Target, the preprotein translocase subunit SecB from Burkholderiales: MEALNVRPKLVSFRATRFHGENPVSTQKAQPLTLELTQTIEVGLAIETEKENQFQAIVKIDFVATAKQADSGEKAAEFTAGYEAKYEYPAGVVEEQVAPLFEQEVYQYMLVSQSFPLAMTHFRRELQSFGVDARMLPLGI

Starting minibinder, 87 residues: MRVREEGGWRYYWWKRKIIIIMKDDGKIIAIIDIRELDDDEEEVEIIIRALGDDEDEEDLERALAAALALVSSSSKSRRIRIRIRRR

A model of the two together, with the target as the first chain:
């Protein structure tokens, strides 16, 4: 495992979209299977005119589908997108940072700071639709 | 890695997709990690951690089928490598 040399600071986090449907009123337990798809993008954004202005960005998308265990029929579906932005200290240059983005440990370091924020929001939204989301993991 | 320019910024992106299959009691029975292995996206590795017991084998097969459907939706020819880990 390579040592981490440069860590940026998380400076913004926001939801970018949310859509949810849970139309079925459930008064008794139904056997359900939950499928959670997590799409995570880690990126380096570089301002083209100033060369020394750059940010790390993490984008997290969730799709959660609740299906009836016996039929496979979709009972509920939720989608969400989140964006986290990170800034580097003064004096850090692109050549120090760009090679690090190919390393999984560096990518994980960034994602580990923003994923709990995204999942906390997602779980709260699912709970507002009557879905018990407490089993969803807060980390990757 | 994808490269895109937008609004005076140049972006370099690395992407991962992870699918988690769980029962309503919170038991995770599969984790599916879909990785692109080169820059042109012609080679994809799918790593499946099978965490359920023998009674969950049908759910594991469904999870594999779903992962293959996601990869195949691009309509481009792709080399797909699949690894299944038990525990």
């Amino acid at each position: 495992m390579e040592a981490l040399n440069v860590r940026p600071k998380l400076v913004s986090f926001r939801a970018t979209r949310f859509h949810g449907e849970n139309p079925v009123s459930t008064q008794k337990a139904q056997p359900l299977t939950l499928e959670l798809t997590q799409t995570i993008e880690v990126g380096l954004a570089i301002e083209t005119e100033k060369e020394n202005q750059f940010q790390a960005i993490v984008k997290i998308d969730f799709v959660a589908t609740a299906k009836q265990a016996d039929s496979g029929e979709k009972a509920a579906e939720f989608t969400a997108g989140y964006e986290a932005k990170y800034e580097y200290p003064a004096g850090v240059v692109e050549e120090q940072v760009a090679p690090l983005f190919e390393q999984e440990v560096y990518q994980y370091m960034l994602v580990s700071q923003s994923f709990p924020l995204a999942m906390t929001h997602f779980r709260r939204e699912l709970q507002s639709f009557g879905v018990d989301a407490r089993m969803l993991p807060l980390g990757i | 890695m994808r490269v895109r320019e937008e609004g005076g910024w140049r972006y370099y992106w690395w992407k991962r997709k992870i699918i988690i299959i769980m029962k309503d009691d919170g038991k995770i029975i599969a984790i599916i990690d879909i990785r692109e292995l080169d820059d042109d996206e012609e080679e994809v590795e799918i790593i499946i951690r099978a965490l359920g017991d023998d009674e969950d084998e049908e759910d594991l097969e469904r999870a594999l089928a779903a992962a293959l459907a996601l990869v195949s939706s691009s309509s481009k020819s792709r080399r797909i490598r699949i690894r299944i880990r038990r525990r």

The site centres on a long target strand, from about Leu32 to Glu47, which the binder's second strand joins through backbone hydrogen bonds. Binder side chains also reach the target's sheet at Ile57 and Lys59, helical residues around Phe101 and a loop around Met135. Nothing here is measured: all structures and outcomes are predicted.

## Design 1: K27E

We first look at K27E, which is predicted to leave binding about unchanged. Neither lysine nor glutamate at this binder loop position keeps a steady contact with the target. The starting sequence remains the working design.

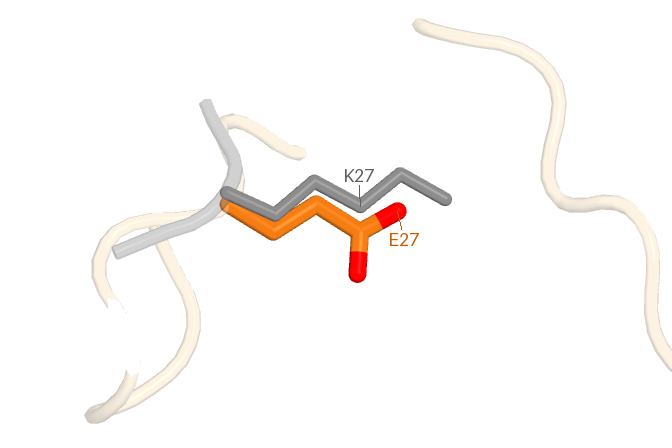
K27E has no target residue near enough to draw; close-ups show old side chains gray, new ones orange and target residues blue. Here and below, any dashes link polar atoms that lie close in one sampled model; the discussion ignores those that don't recur across predictions.

## Design 2: W9N, I20E, D24F

Our model estimates that W9N, I20E and D24F together greatly diminish binding. Binder Trp9 originally lies against target Ala45 to Glu47, while Ile20 and Asp24 pair with the backbone of target Leu36 and Leu32. The mutant cannot be placed reliably, so the cause is unresolved, and it is dropped.

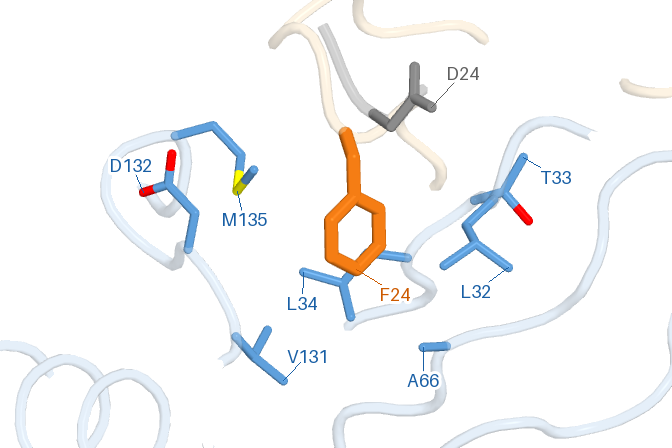
D24F with target residues including Leu32, Thr33, Leu34 and Met135.

## Design 3: R2Q, I18V, D24E

Following R2Q, I18V and D24E, the target is expected to be bound about as well as by the working design. Binder Val18 and Glu24 preserve the backbone bonds to target Gln38 and Leu32, while Gln2 gives up only a glancing contact with target Glu41. The mutations are not kept.

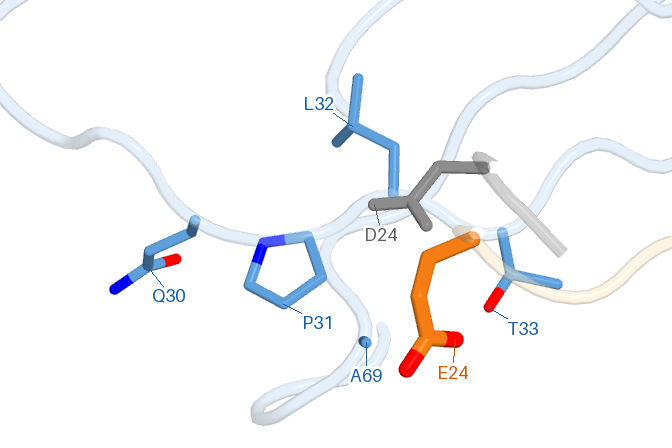
D24E with target Gln30, Pro31, Leu32, Thr33 and Ala69.

## Design 4: R2K, W14M, R35H

Next come R2K, W14M and R35H, and the prediction is that they probably reduce binding. Binder Met14 touches target Gln107 but loses tryptophan's packing against Phe101 and Glu102. In the binder's third strand, His35 forfeits a salt bridge to target Glu104. Either loss could matter, and the working design stands.

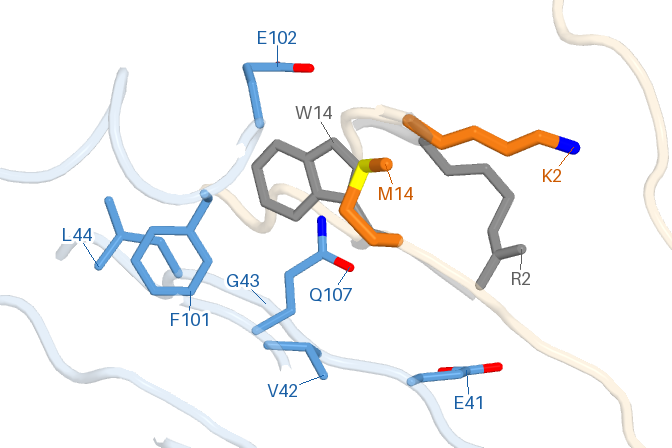
W14M and R2K with target residues including Glu41, Phe101, Glu102 and Gln107.

## Design 5: R10E, W13Y, G26S

The model estimates that R10E, W13Y and G26S diminish binding. Binder Trp13 stretches across target Glu41 to Gly43, Ile57 and Lys59, whereas the smaller tyrosine reaches only Glu41. Lost coverage may contribute, as may the charge reversal at binder position 10. None is retained.

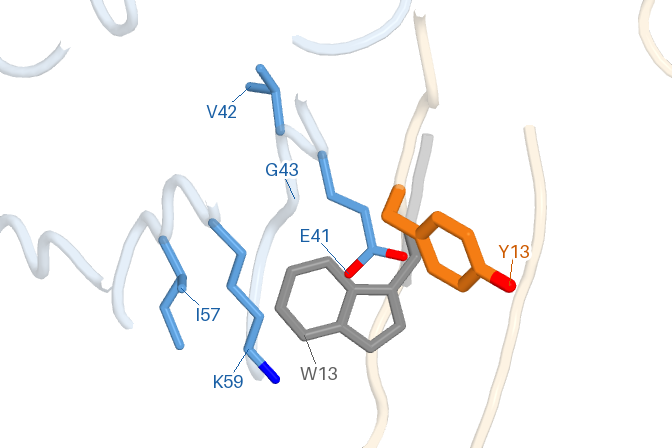
W13Y with target Glu41, Val42, Gly43, Ile57 and Lys59.

## Design 6: R10H

After R10H, predicted binding is weaker than the working design's. Binder His10 rests against target Ile46 but lacks the backbone hydrogen bond that arginine makes there, suggesting looser pairing at this end of the strand. Arginine stays.

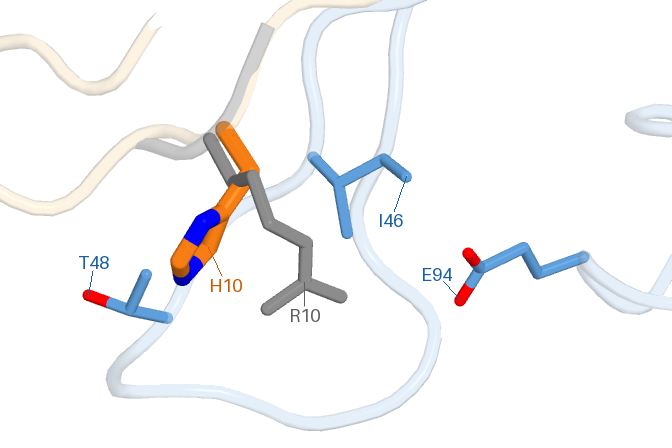
R10H with target Ile46, Thr48 and Glu94.

## Design 7: K17T, I20R, A66R

For K17T, I20R and A66R, the prediction is enhanced binding. Binder Thr17 trades packing against target Thr37 for a hydrogen bond to Thr39. Binder Arg20 keeps the backbone bond to target Leu36 and adds hydrogen bonds to Gln38 and the backbone of Ile140. From the binder's helix, where alanine has no lasting contact, Arg66 forms a salt bridge with target Glu35.

Each supplies a polar partner for a polar target group, though their shares of the gain cannot be separated. This becomes the working design.

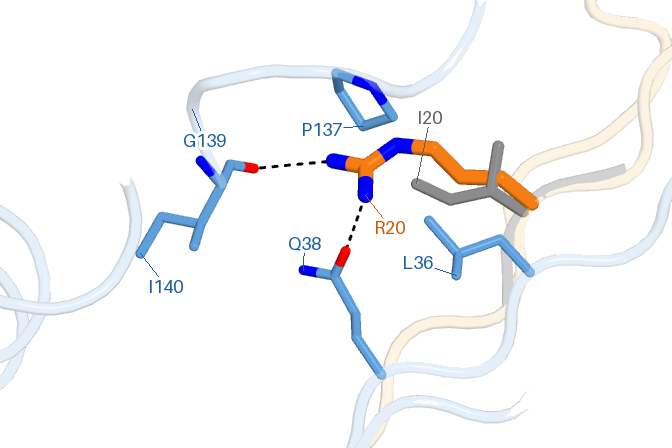
I20R with target Leu36, Gln38, Pro137, Gly139 and Ile140.

## Design 8: W14Y

Our model estimates that W14Y boosts binding. In the working design, binder Trp14 leans only on target Phe101; tyrosine also meets Glu102 and Gln107, while keeping the backbone bond to Val42. A smaller ring with a polar tip may better suit this partly aromatic, partly polar patch. W14Y joins the working design.

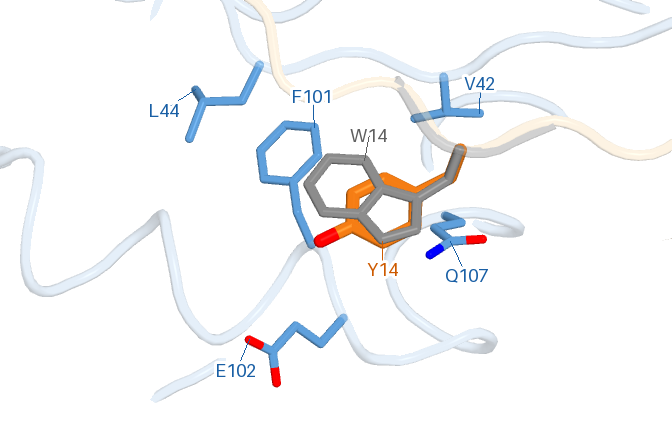
W14Y with target Val42, Leu44, Phe101, Glu102 and Gln107.

## Design 9: Y14W, I32V, D53E

Following Y14W, I32V and D53E, the target is expected to be bound far more weakly. Binder Trp14 here misses target Phe101 and Glu102. Binder positions 32 and 53 have no stable target contact before or after, though they could affect the binder's own fold. The set is discarded.

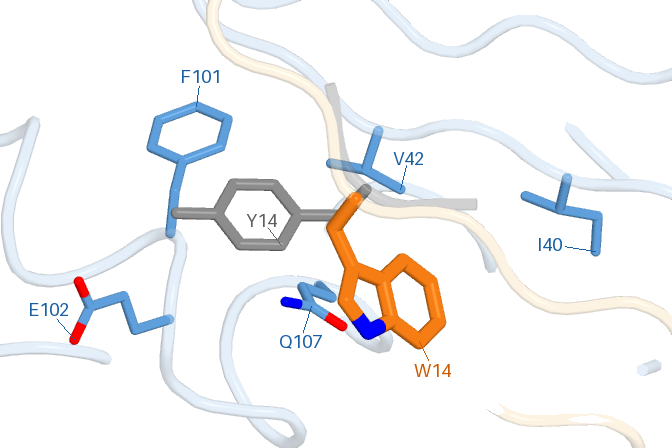
Y14W with target Ile40, Val42, Phe101, Glu102 and Gln107.

## Design 10: K15F

We turn to K15F, predicted to reduce binding. Binder Lys15 lies against target Thr39 and Glu41. Phenylalanine keeps only the Glu41 contact, and binder Thr17 loses its hydrogen bond to Thr39. Flexible, positive lysine seems better suited to this polar spot, and it stays.

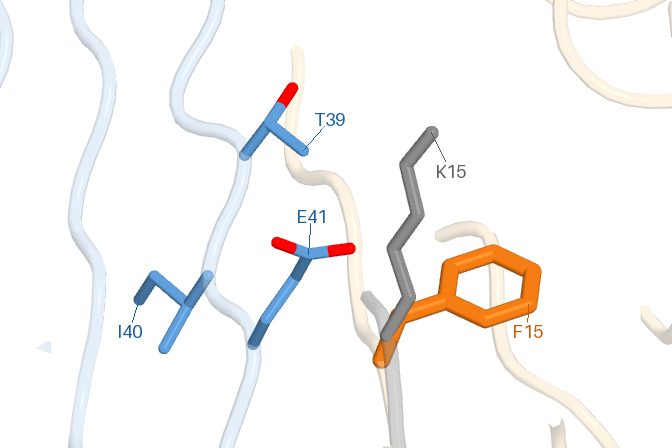
K15F with target Thr39, Ile40 and Glu41.

## Design 11: Y14W, T17K, M22I

By the model's estimate, Y14W, T17K and M22I sharply diminish binding. Binder position 14 loses target Gln107, position 17 loses its hydrogen bond to target Thr39, and position 22 shifts its packing from target Leu34 to Met135. Undoing two adopted mutations is a plausible cause. Nothing carries forward.

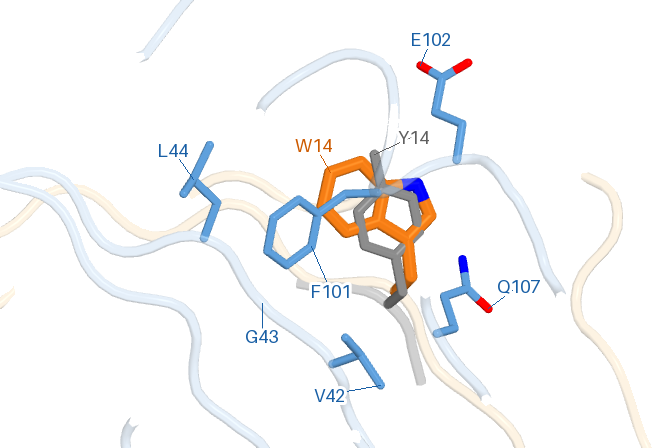
Y14W with target residues including Phe101, Glu102 and Gln107.

## Design 12: R10V, K23N, L70F

With R10V, K23N and L70F, predicted binding roughly matches the working design, which is retained. Binder Val10 preserves the backbone bond to target Ile46, so a positive charge appears dispensable there. Binder position 23 only grazes the target with either residue, and position 70 makes no steady contact.

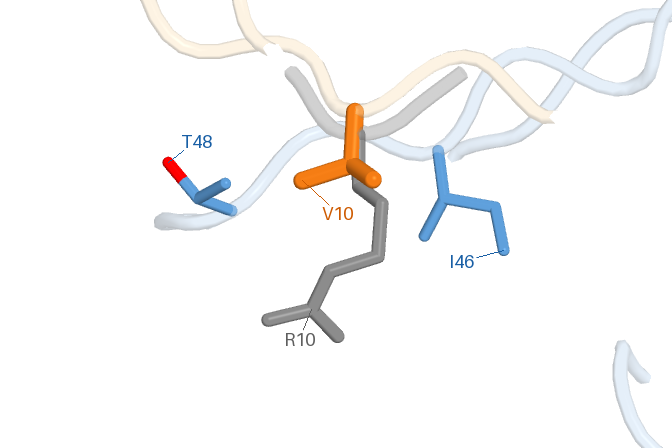
R10V with target Ile46 and Thr48.

## Design 13: M22I

For M22I alone, the prediction is essentially no change in binding. Binder Ile22 keeps the backbone bond to target Leu34 while its side chain moves to Met135, apparently an even exchange of hydrophobic contacts. This points to the two reversions as the trouble in design 11. Methionine stays.

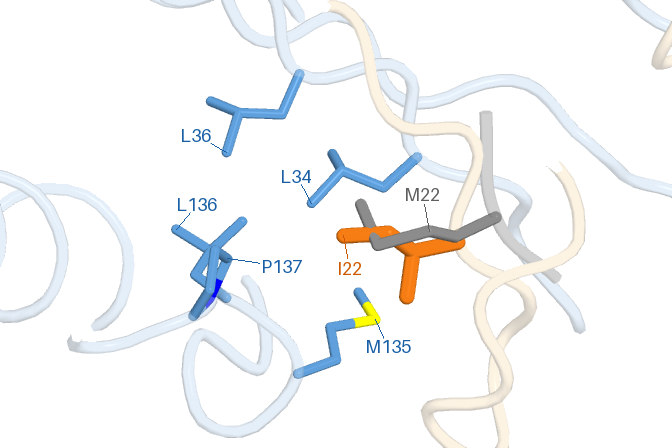
M22I with target Leu34, Leu36, Met135, Leu136 and Pro137.

## Design 14: Y14W, I21F, R66A

Our model estimates that Y14W, I21F and R66A diminish binding. Binder Phe21 touches target Glu35 as isoleucine does, but Ala66 cannot form the salt bridge to it, and binder Trp14 loses target Glu102. Either reversion may be responsible, and the working design is unchanged.

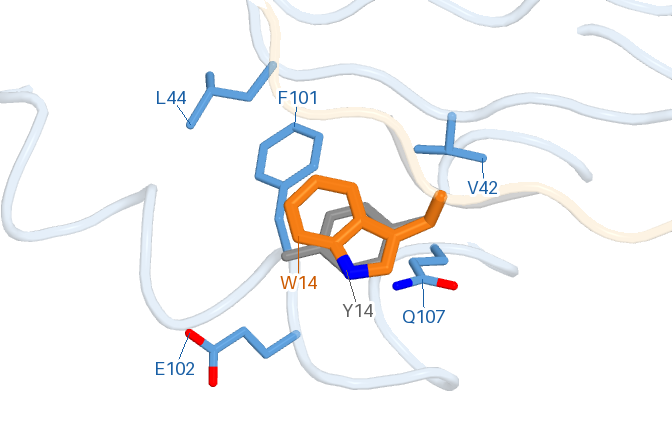
Y14W with target Val42, Leu44, Phe101, Glu102 and Gln107.

## Design 15: R10E

After R10E alone, the target is expected to be bound far less well. Binder Glu10 retains the backbone bond to target Ile46 and even adds contact with Thr48, so the contacts do not explain the loss. Repulsion from target Glu47 and Glu49 is one possibility, consistent with neutral valine being tolerated; histidine's loss may instead reflect its missing backbone bond. Arginine is kept.

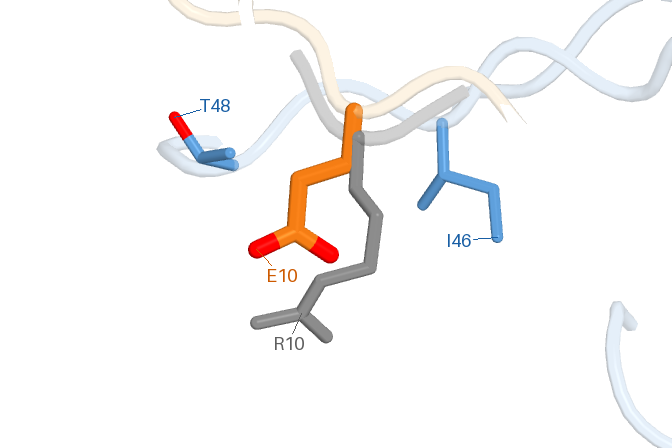
R10E with target Ile46 and Thr48.

## Design 16: W13V, Y14P, T17R

We look at W13V, Y14P and T17R, for which the prediction is greatly reduced binding. No dependable placement emerges, so new contacts are unknown. The binder loses the rings that cover target Ile57 and Phe101, and proline lacks the backbone NH used in strand pairing, which may disrupt bonding to target Val42. All three are dropped.

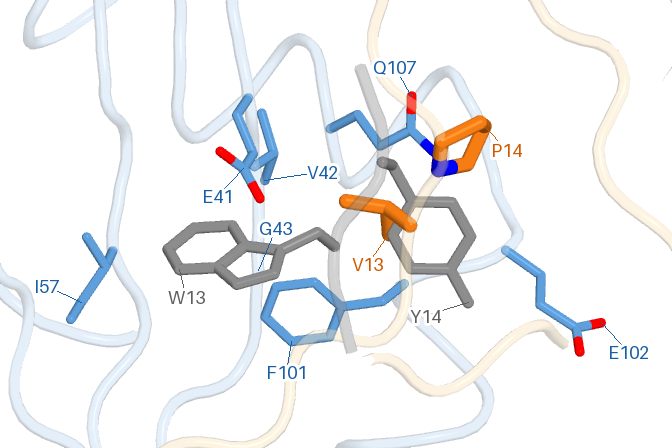
W13V and Y14P with target residues including Val42, Ile57 and Phe101.

## Design 17: I19S

The model estimates that I19S greatly diminishes binding. Binder Ser19 still touches target Thr37 and gains a hydrogen bond to it, so the contacts alone give no explanation. Isoleucine buries more surface and favors strand geometry, which may outweigh that bond. It stays.

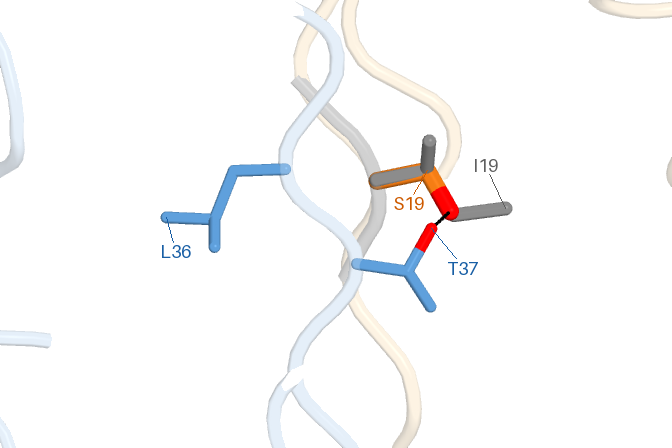
I19S with target Leu36 and Thr37.

## What the predictions favor

The best design is design 8, carrying K17T, I20R, A66R and W14Y. It has a confidently modelled interface and is predicted to bind far better than the start.

Final sequence: MRVREEGGWRYYWYKRTIIRIMKDDGKIIAIIDIRELDDDEEEVEIIIRALGDDEDEEDLERALARALALVSSSSKSRRIRIRIRRR

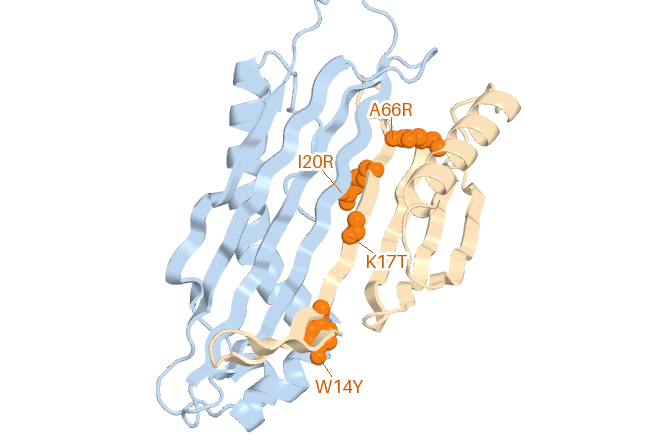
The final complex, with the target pale blue, the binder pale orange and side chains that differ from the start as orange spheres.

The predictions favor a binder strand paired along the target from Leu32 to Thr48. On it, they favor tyrosine at position 14 against target Phe101, Glu102 and Gln107, lysine at 15 beside target Glu41, and branched, hydrophobic isoleucine at 19 over target Thr37. Broad, aromatic Trp13 and the polar binder residues Thr17, Arg20 and Arg66 also look valuable, although they are tested only in combinations.

Binder position 22 accepts either methionine or isoleucine, and position 10 appears to accept valine as well as arginine. The predictions disfavor glutamate or histidine at 10, phenylalanine at 15, serine at 19 and, by inference, proline within the pairing strand.